Designing a minibinder against a CsbD-like protein

The target is a bacterial CsbD-like domain-containing protein.

Target sequence: MSLSDKIGNKAEELGGKAKEVTGETVGDERLADEGRADQAKAALKDGVEKVKDAVGGIVDDVAKHLKK

Starting binder sequence: SEEEEEEESEELKKLLKILEEKEDKLLEQVDDFIDKIFATLKEAKKSNDKDSKKIIALIAKKIPIVIKILKKLAKIVKKVENQ

This is the structural model for those sequences.
């Protein structure tokens, strides 16, 4: 299984999860400190940043290879 | 020239090796994100209050961001694999 296929499979796994979650109606977001929502926001942001960092490293290596 | 083509083939092999090594870290970070989603969703389901609904909405917002990033990366890697 190629690396591109493995990455695509993870995106499809997340897509399936997104469909389960988006069945809820999204209401107004509030900035008020409610504890659980703030902790969830921080944890989800951290996860996004870590994936973005790992992706960025791969993109940088590809760009360096193509430039040389 | 034949020497130049051999160097390009070796550079491609080196890039593919680097991508394979970084694959494990990428997949680990994606698995960690999925684990955080499940843990966060499980915690939200313990109660049916306004905080639970806000948490579900946050999950719904973050998942498409990660999917978009992964799909873009898959296209880039596939182009390298097809060269």
């Amino acid at each position: 299984m190629s690396l591109s296929d493995k990455i695509g499979n993870k995106a499809e796994e997340l897509g399936g999860k997104a469909k389960e979650v988006t069945g809820e109606t999204v209401g107004d977001e509030r900035l008020a400190d409610e504890g659980r929502a703030d902790q969830a926001k921080a944890a989800l942001k951290d996860g996004v940043e870590k994936v973005k960092d790992a992706v960025g490293g791969i993109v940088d290596d590809v760009a360096k290879h193509l430039k040389k | 020239s034949e020497e130049e083509e051999e160097e390009e083939s070796e550079e491609l092999k080196k890039l593919l090796k680097i991508l394979e090594e970084k694959e494990d870290k990428l997949l680990e970070q994606v698995d960690d994100f999925i684990d955080k989603i499940f843990a966060t969703l499980k915690e939200a389901k313990k109660s049916n209050d306004k905080d639970s609904k806000k948490i579900i909405a946050l999950i719904a917002k973050k998942i498409p961001i990660v999917i978009k990033i992964l799909k873009k990366l898959a296209k880039i890697v596939k182009k390298v694999e097809n060269q």

All structures and binding changes described here are computed predictions, and none has been confirmed by measurement.

Trial 1. Each trial modifies the parent, the best design so far, which is initially the starting binder. K22A removes a lysine in the binder's first helix that rests against target I58 and forms a salt bridge with target D61. The predicted effect on binding is neutral, so the parent stays. Alanine keeps the I58 contact and loses D61, which suggests that this salt bridge contributes little.

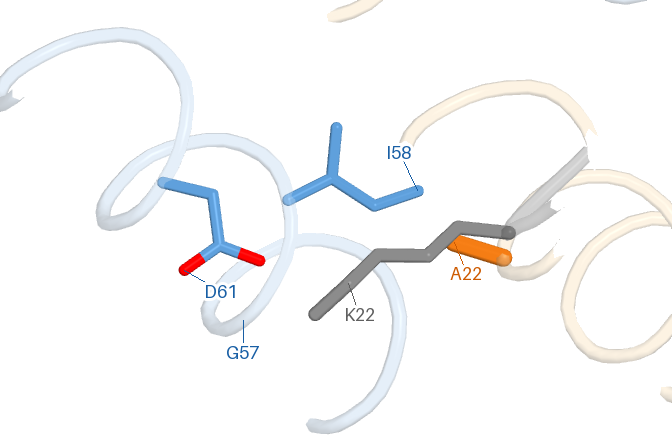
K22A beside target G57, I58 and D61, with the old side chain in gray, the new one in orange and target residues in blue. Here and below, any dashes link polar atoms that lie close in one sampled model; the text follows the consensus of the predictions, so the two can differ.

Trial 2. F33A removes a first-helix aromatic ring that lies against target L14, G47 and V48. Placed in the parent, it seems unfavorable to predicted binding and is dropped. The variant has no reliably modelled placement on the target. Glycine leaves room on a helix surface for a large side chain, and alanine is probably too small to fill it.

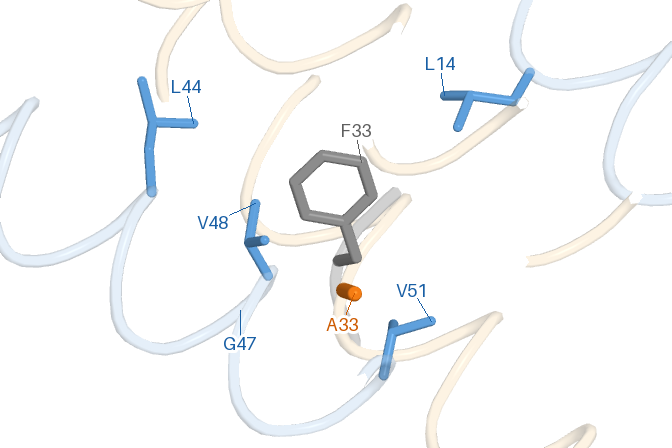
F33A with target L14, L44, G47, V48 and V51.

Trial 3. E11A replaces a first-helix glutamate that only grazes target H65. The variant is predicted to be as effective a binder as the parent and is not kept. Alanine's contact with H65 is just as marginal, consistent with a position at the edge of the interface.

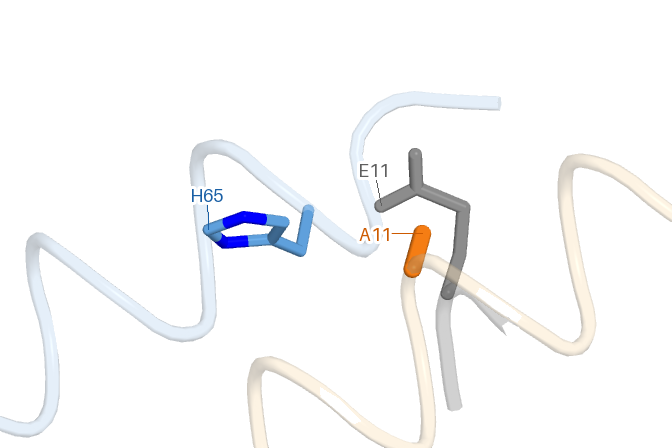
E11A near target H65.

Trial 4. Q29K puts a positive charge on the first helix, where glutamine leans against target K50. The computed verdict is inconsequential, and the parent stands. The new lysine only brushes target K50 and V51; its flexibility may let it avoid the like charge at little cost.

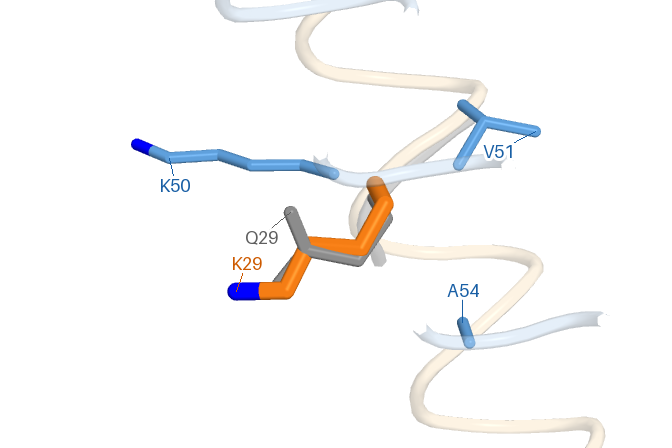
Q29K with target K50, V51 and A54.

Trial 5. F38I exchanges a first-helix ring that contacts target K17 for a smaller, branched side chain. Versus the parent, it is predicted to bind better, and it becomes the new parent. Isoleucine scarcely reaches K17, while binder L27 gains contact with target K6 and binder L41 with target V21. Both gains also appear with the neutral K22A and E11A, so the contacts do not explain the improvement.

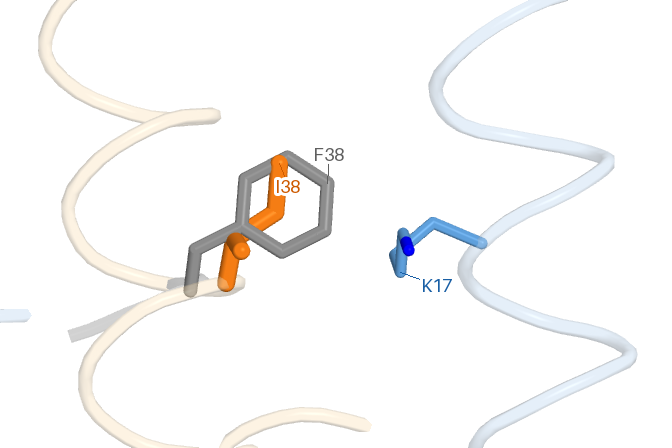
F38I beside target K17.

Trial 6. L26W enlarges a first-helix leucine nestled among target I7, A54, V55 and I58. Predicted affinity declines, so leucine stays. Tryptophan retains only I7 and I58, and the binder shifts. Despite new contacts elsewhere, binder L19, V30 and F33 lose target V62, V51 and L14, respectively. The bulky ring probably does not fit without displacing its neighbors.

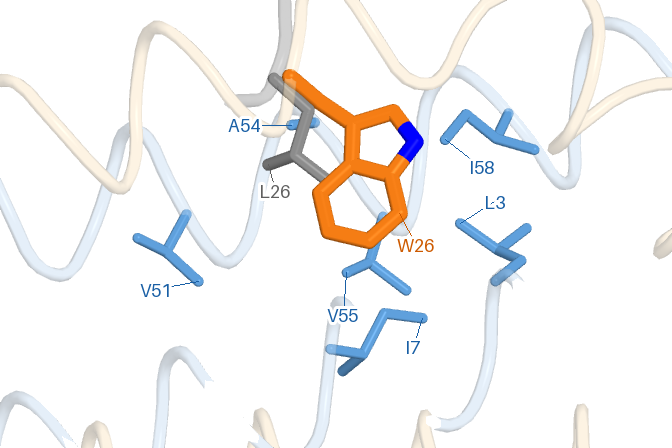
L26W among target I7, A54, V55 and I58.

Trial 7. S47Q lengthens a residue in the loop between the binder's helices, where serine hardly touches target R36. The computed call is unfavorable, and the substitution is discarded. Glutamine forms a hydrogen bond to R36, but other contacts rearrange: among the losses are binder K45's salt bridge to target E24 and binder I59's packing against target V21. These may outweigh the new bond.

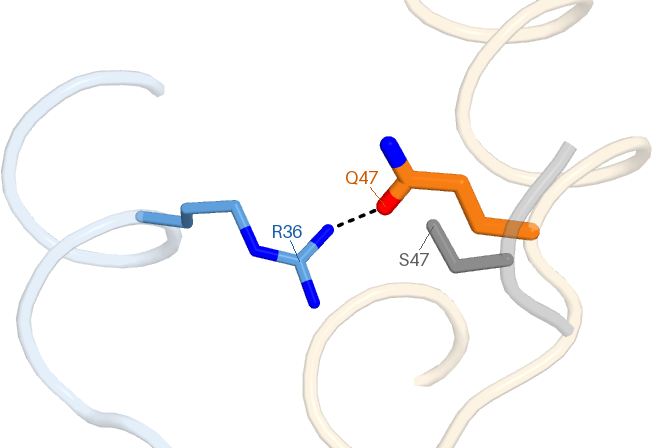
S47Q near target R36.

Trial 8. L73I reshapes a second-helix leucine that sits against target I7, V55 and I58. In the parent, it appears strongly unfavorable to predicted binding and is dropped. No dependable bound structure emerges. The two side chains are equal in size, so shape is the likely cause: isoleucine branches closer to the backbone and may fit this hydrophobic patch poorly.

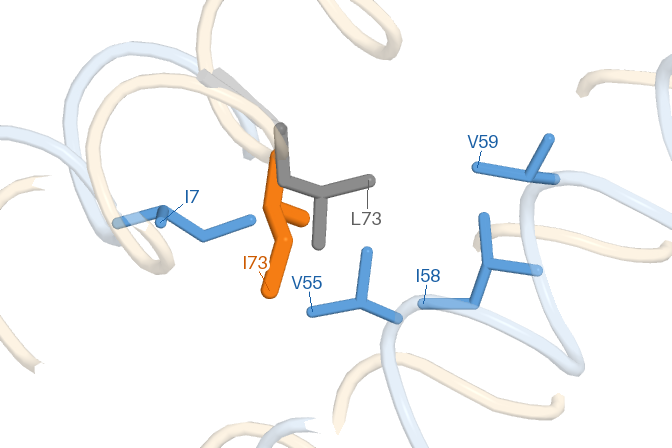
L73I with target I7, V55, I58 and V59.

Trial 9. L15N/I18S/V77W alters both helices. In the first, L15 contacts target H65 and I18 grazes target D61; in the second, V77 meets target L3 and S4. The variant is predicted to be a far weaker binder than the parent and is set aside. Its position on the target is uncertain. Lost hydrophobic surface or crowding by tryptophan could be responsible, but their effects cannot be separated.

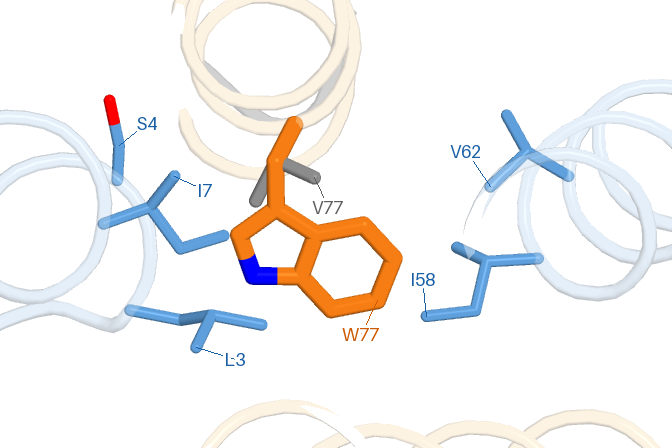
V77W with target L3, S4, I7, I58 and V62.

Trial 10. I56W places a large aromatic residue on the second helix, where isoleucine lies against target E24. The predicted verdict is detrimental, and the parent is unchanged. The modelled complex is too uncertain to assign new contacts, so crowding of this target loop is only a possible explanation.

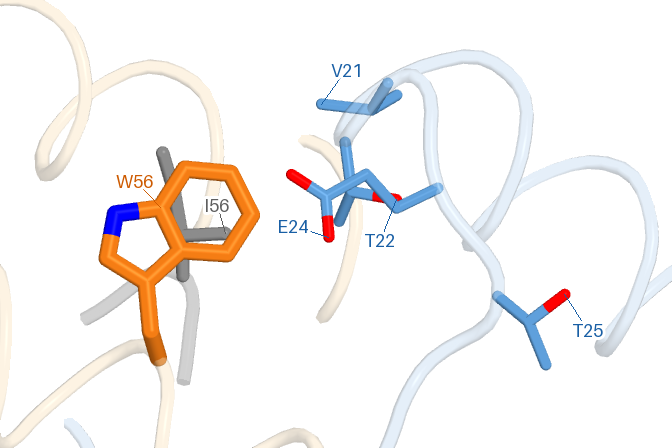
I56W with target V21, T22, E24 and T25.

Trial 11. L27F introduces a ring at a first-helix position touching target K6 and K10. Compared with the parent, it is expected to bind better, and it is carried forward alongside F38I. Phenylalanine keeps both lysine contacts and also reaches target L3 and I7. Lysine has a long nonpolar stem, so the ring plausibly covers a continuous hydrophobic surface.

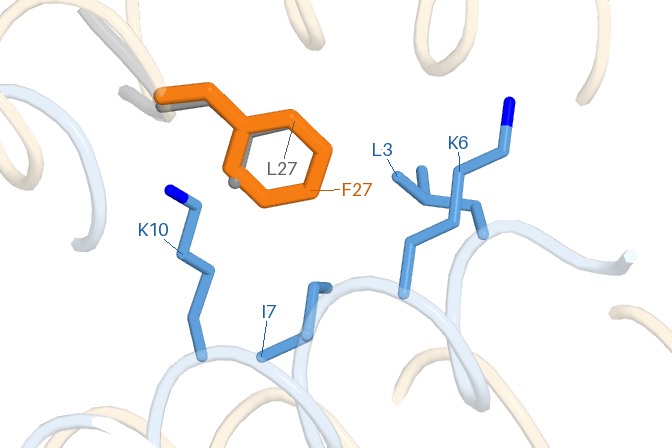
L27F with target L3, K6, I7 and K10.

Trial 12. L15F makes the same exchange at a first-helix leucine that now contacts target V62 and H65. Modelled affinity holds steady, and the parent is retained. The ring adds contact with target D61, while binder L19 loses target I58. The gain and loss may cancel.

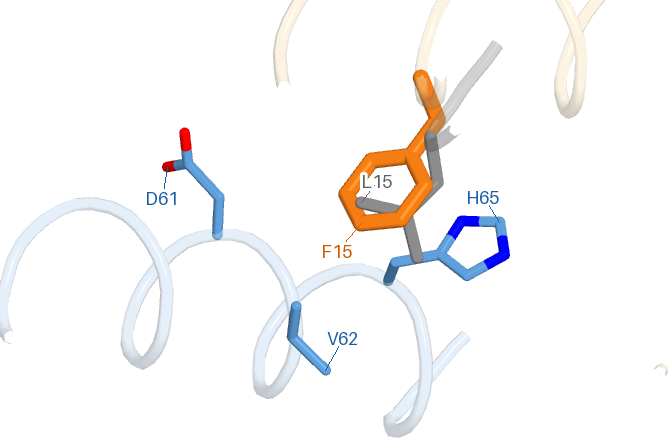
L15F with target D61, V62 and H65.

Trial 13. L15F/D31T/A44G changes the first helix, where L15 touches target V62 and H65, D31 forms a salt bridge with target K10, and A44 skims target R36. The prediction is strongly unfavorable, and the set is rejected. No trustworthy binding arrangement is found. Since L15F alone is neutral, suspicion falls on the other substitutions or the combination. Threonine cannot form the salt bridge, and both it and glycine tend to weaken helices.

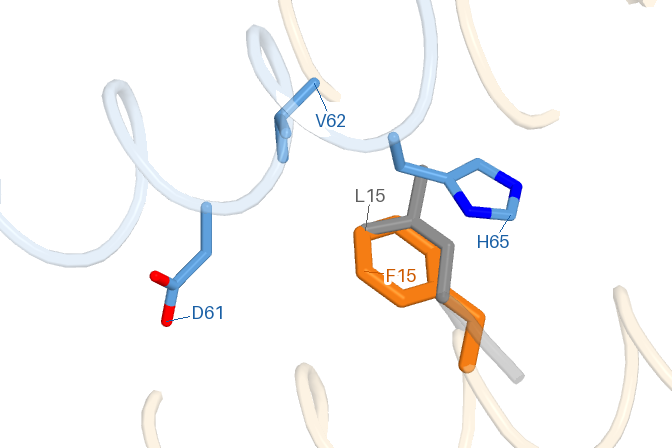
L15F, from L15F/D31T/A44G, with target D61, V62 and H65.

Trial 14. F33M puts a flexible hydrophobic chain in place of the ring against target L14, G47 and V48. It seems to harm the parent's predicted binding, so phenylalanine stays. Methionine holds G47 and V48 but loses L14, and other contacts rearrange. Together with F33A, this suggests that the site needs the breadth of the ring.

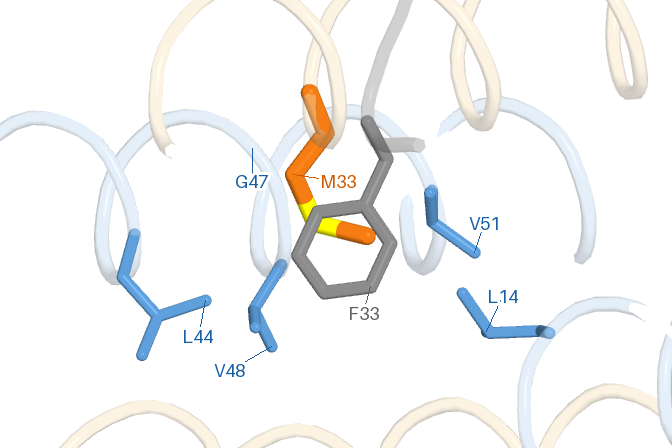
F33M with target L14, L44, G47, V48 and V51.

Trial 15. L70R introduces a charge on the second helix, where leucine packs against target I7, K10 and A11. This variant is computed to be a much weaker binder than the parent and is discarded. It cannot be placed reliably on the target. Arginine would probably bury its charge among nonpolar groups, close to the positive K10.

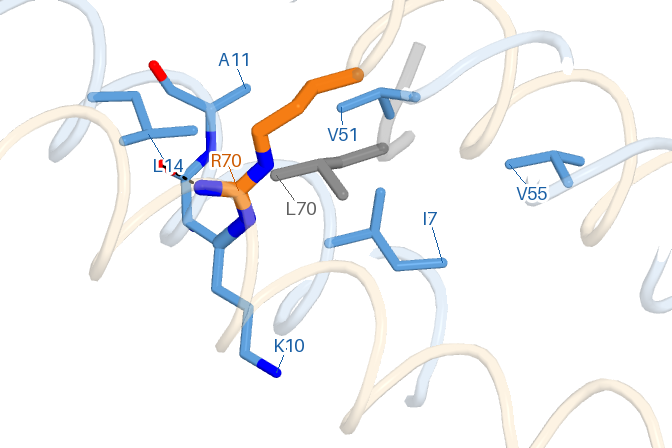
L70R with target I7, K10, A11 and L14.

Trial 16. L15F/I18K/D49S changes both helices. In the first, L15 contacts target V62 and H65, and I18 now rests on target D61; in the second, D49 forms a salt bridge with target R36. The predicted verdict is highly beneficial, and all three substitutions are kept. Binder F15 covers target D61, V62 and H65, while binder K18 and S49 make no lasting target contact. The salt bridge to target K6 passes from binder E23 to E20. L15F alone is neutral, so the gain appears to need at least one of the other substitutions, but the contacts do not clearly explain it.

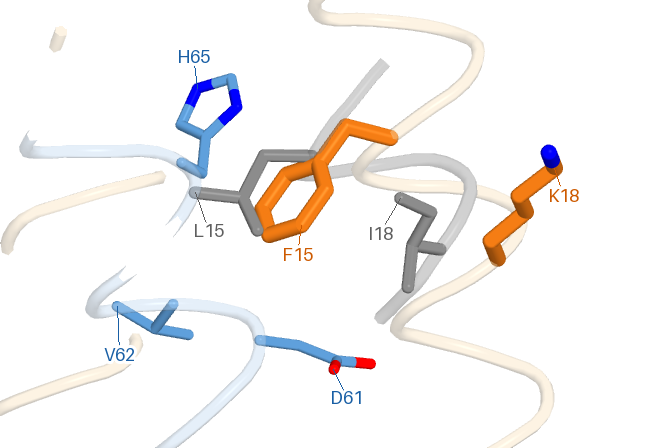
L15F and I18K with target D61, V62 and H65.

The best design overall is L15F/I18K/L27F/F38I/D49S, which is predicted to bind far better than the starting binder and has a confidently modelled interface.

Final binder sequence: SEEEEEEESEELKKFLKKLEEKEDKLFEQVDDFIDKIIATLKEAKKSNSKDSKKIIALIAKKIPIVIKILKKLAKIVKKVENQ

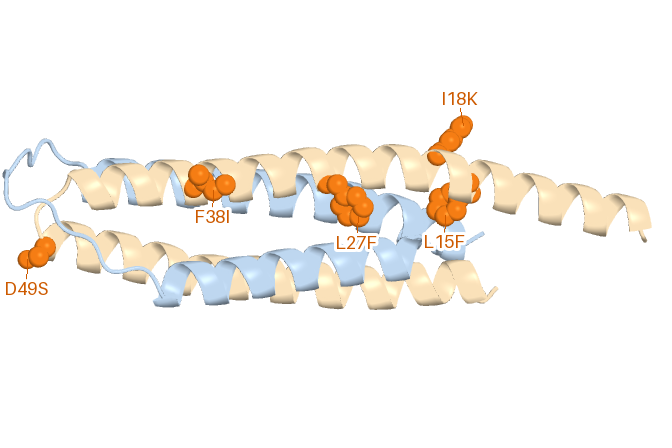
The final complex, with the target in pale blue, the binder in pale orange and side chains that differ from the start as orange spheres.

The predictions favor a binder whose two helices present closely fitted hydrophobic side chains. The positions that appear to carry the interface are binder L26 and L73 against target V55 and I58, binder L70 against target I7 and A11, and binder F33 across target L14, G47 and V48. Phenylalanine is preferred to leucine at binder position 27, whereas isoleucine is preferred to phenylalanine at 38. Binder F15, K18 and S49 are supported as a set, and binder positions 11, 22 and 29 tolerate the substitutions tried.

The predictions argue against tryptophan at binder position 26 or 56, a smaller side chain at 33, glutamine at 47, arginine at 70 and isoleucine at 73. They also disfavor L15N/I18S/V77W and L15F/D31T/A44G as combinations. Overall, they favor preserving the shape of the hydrophobic surface over securing any single salt bridge or hydrogen bond.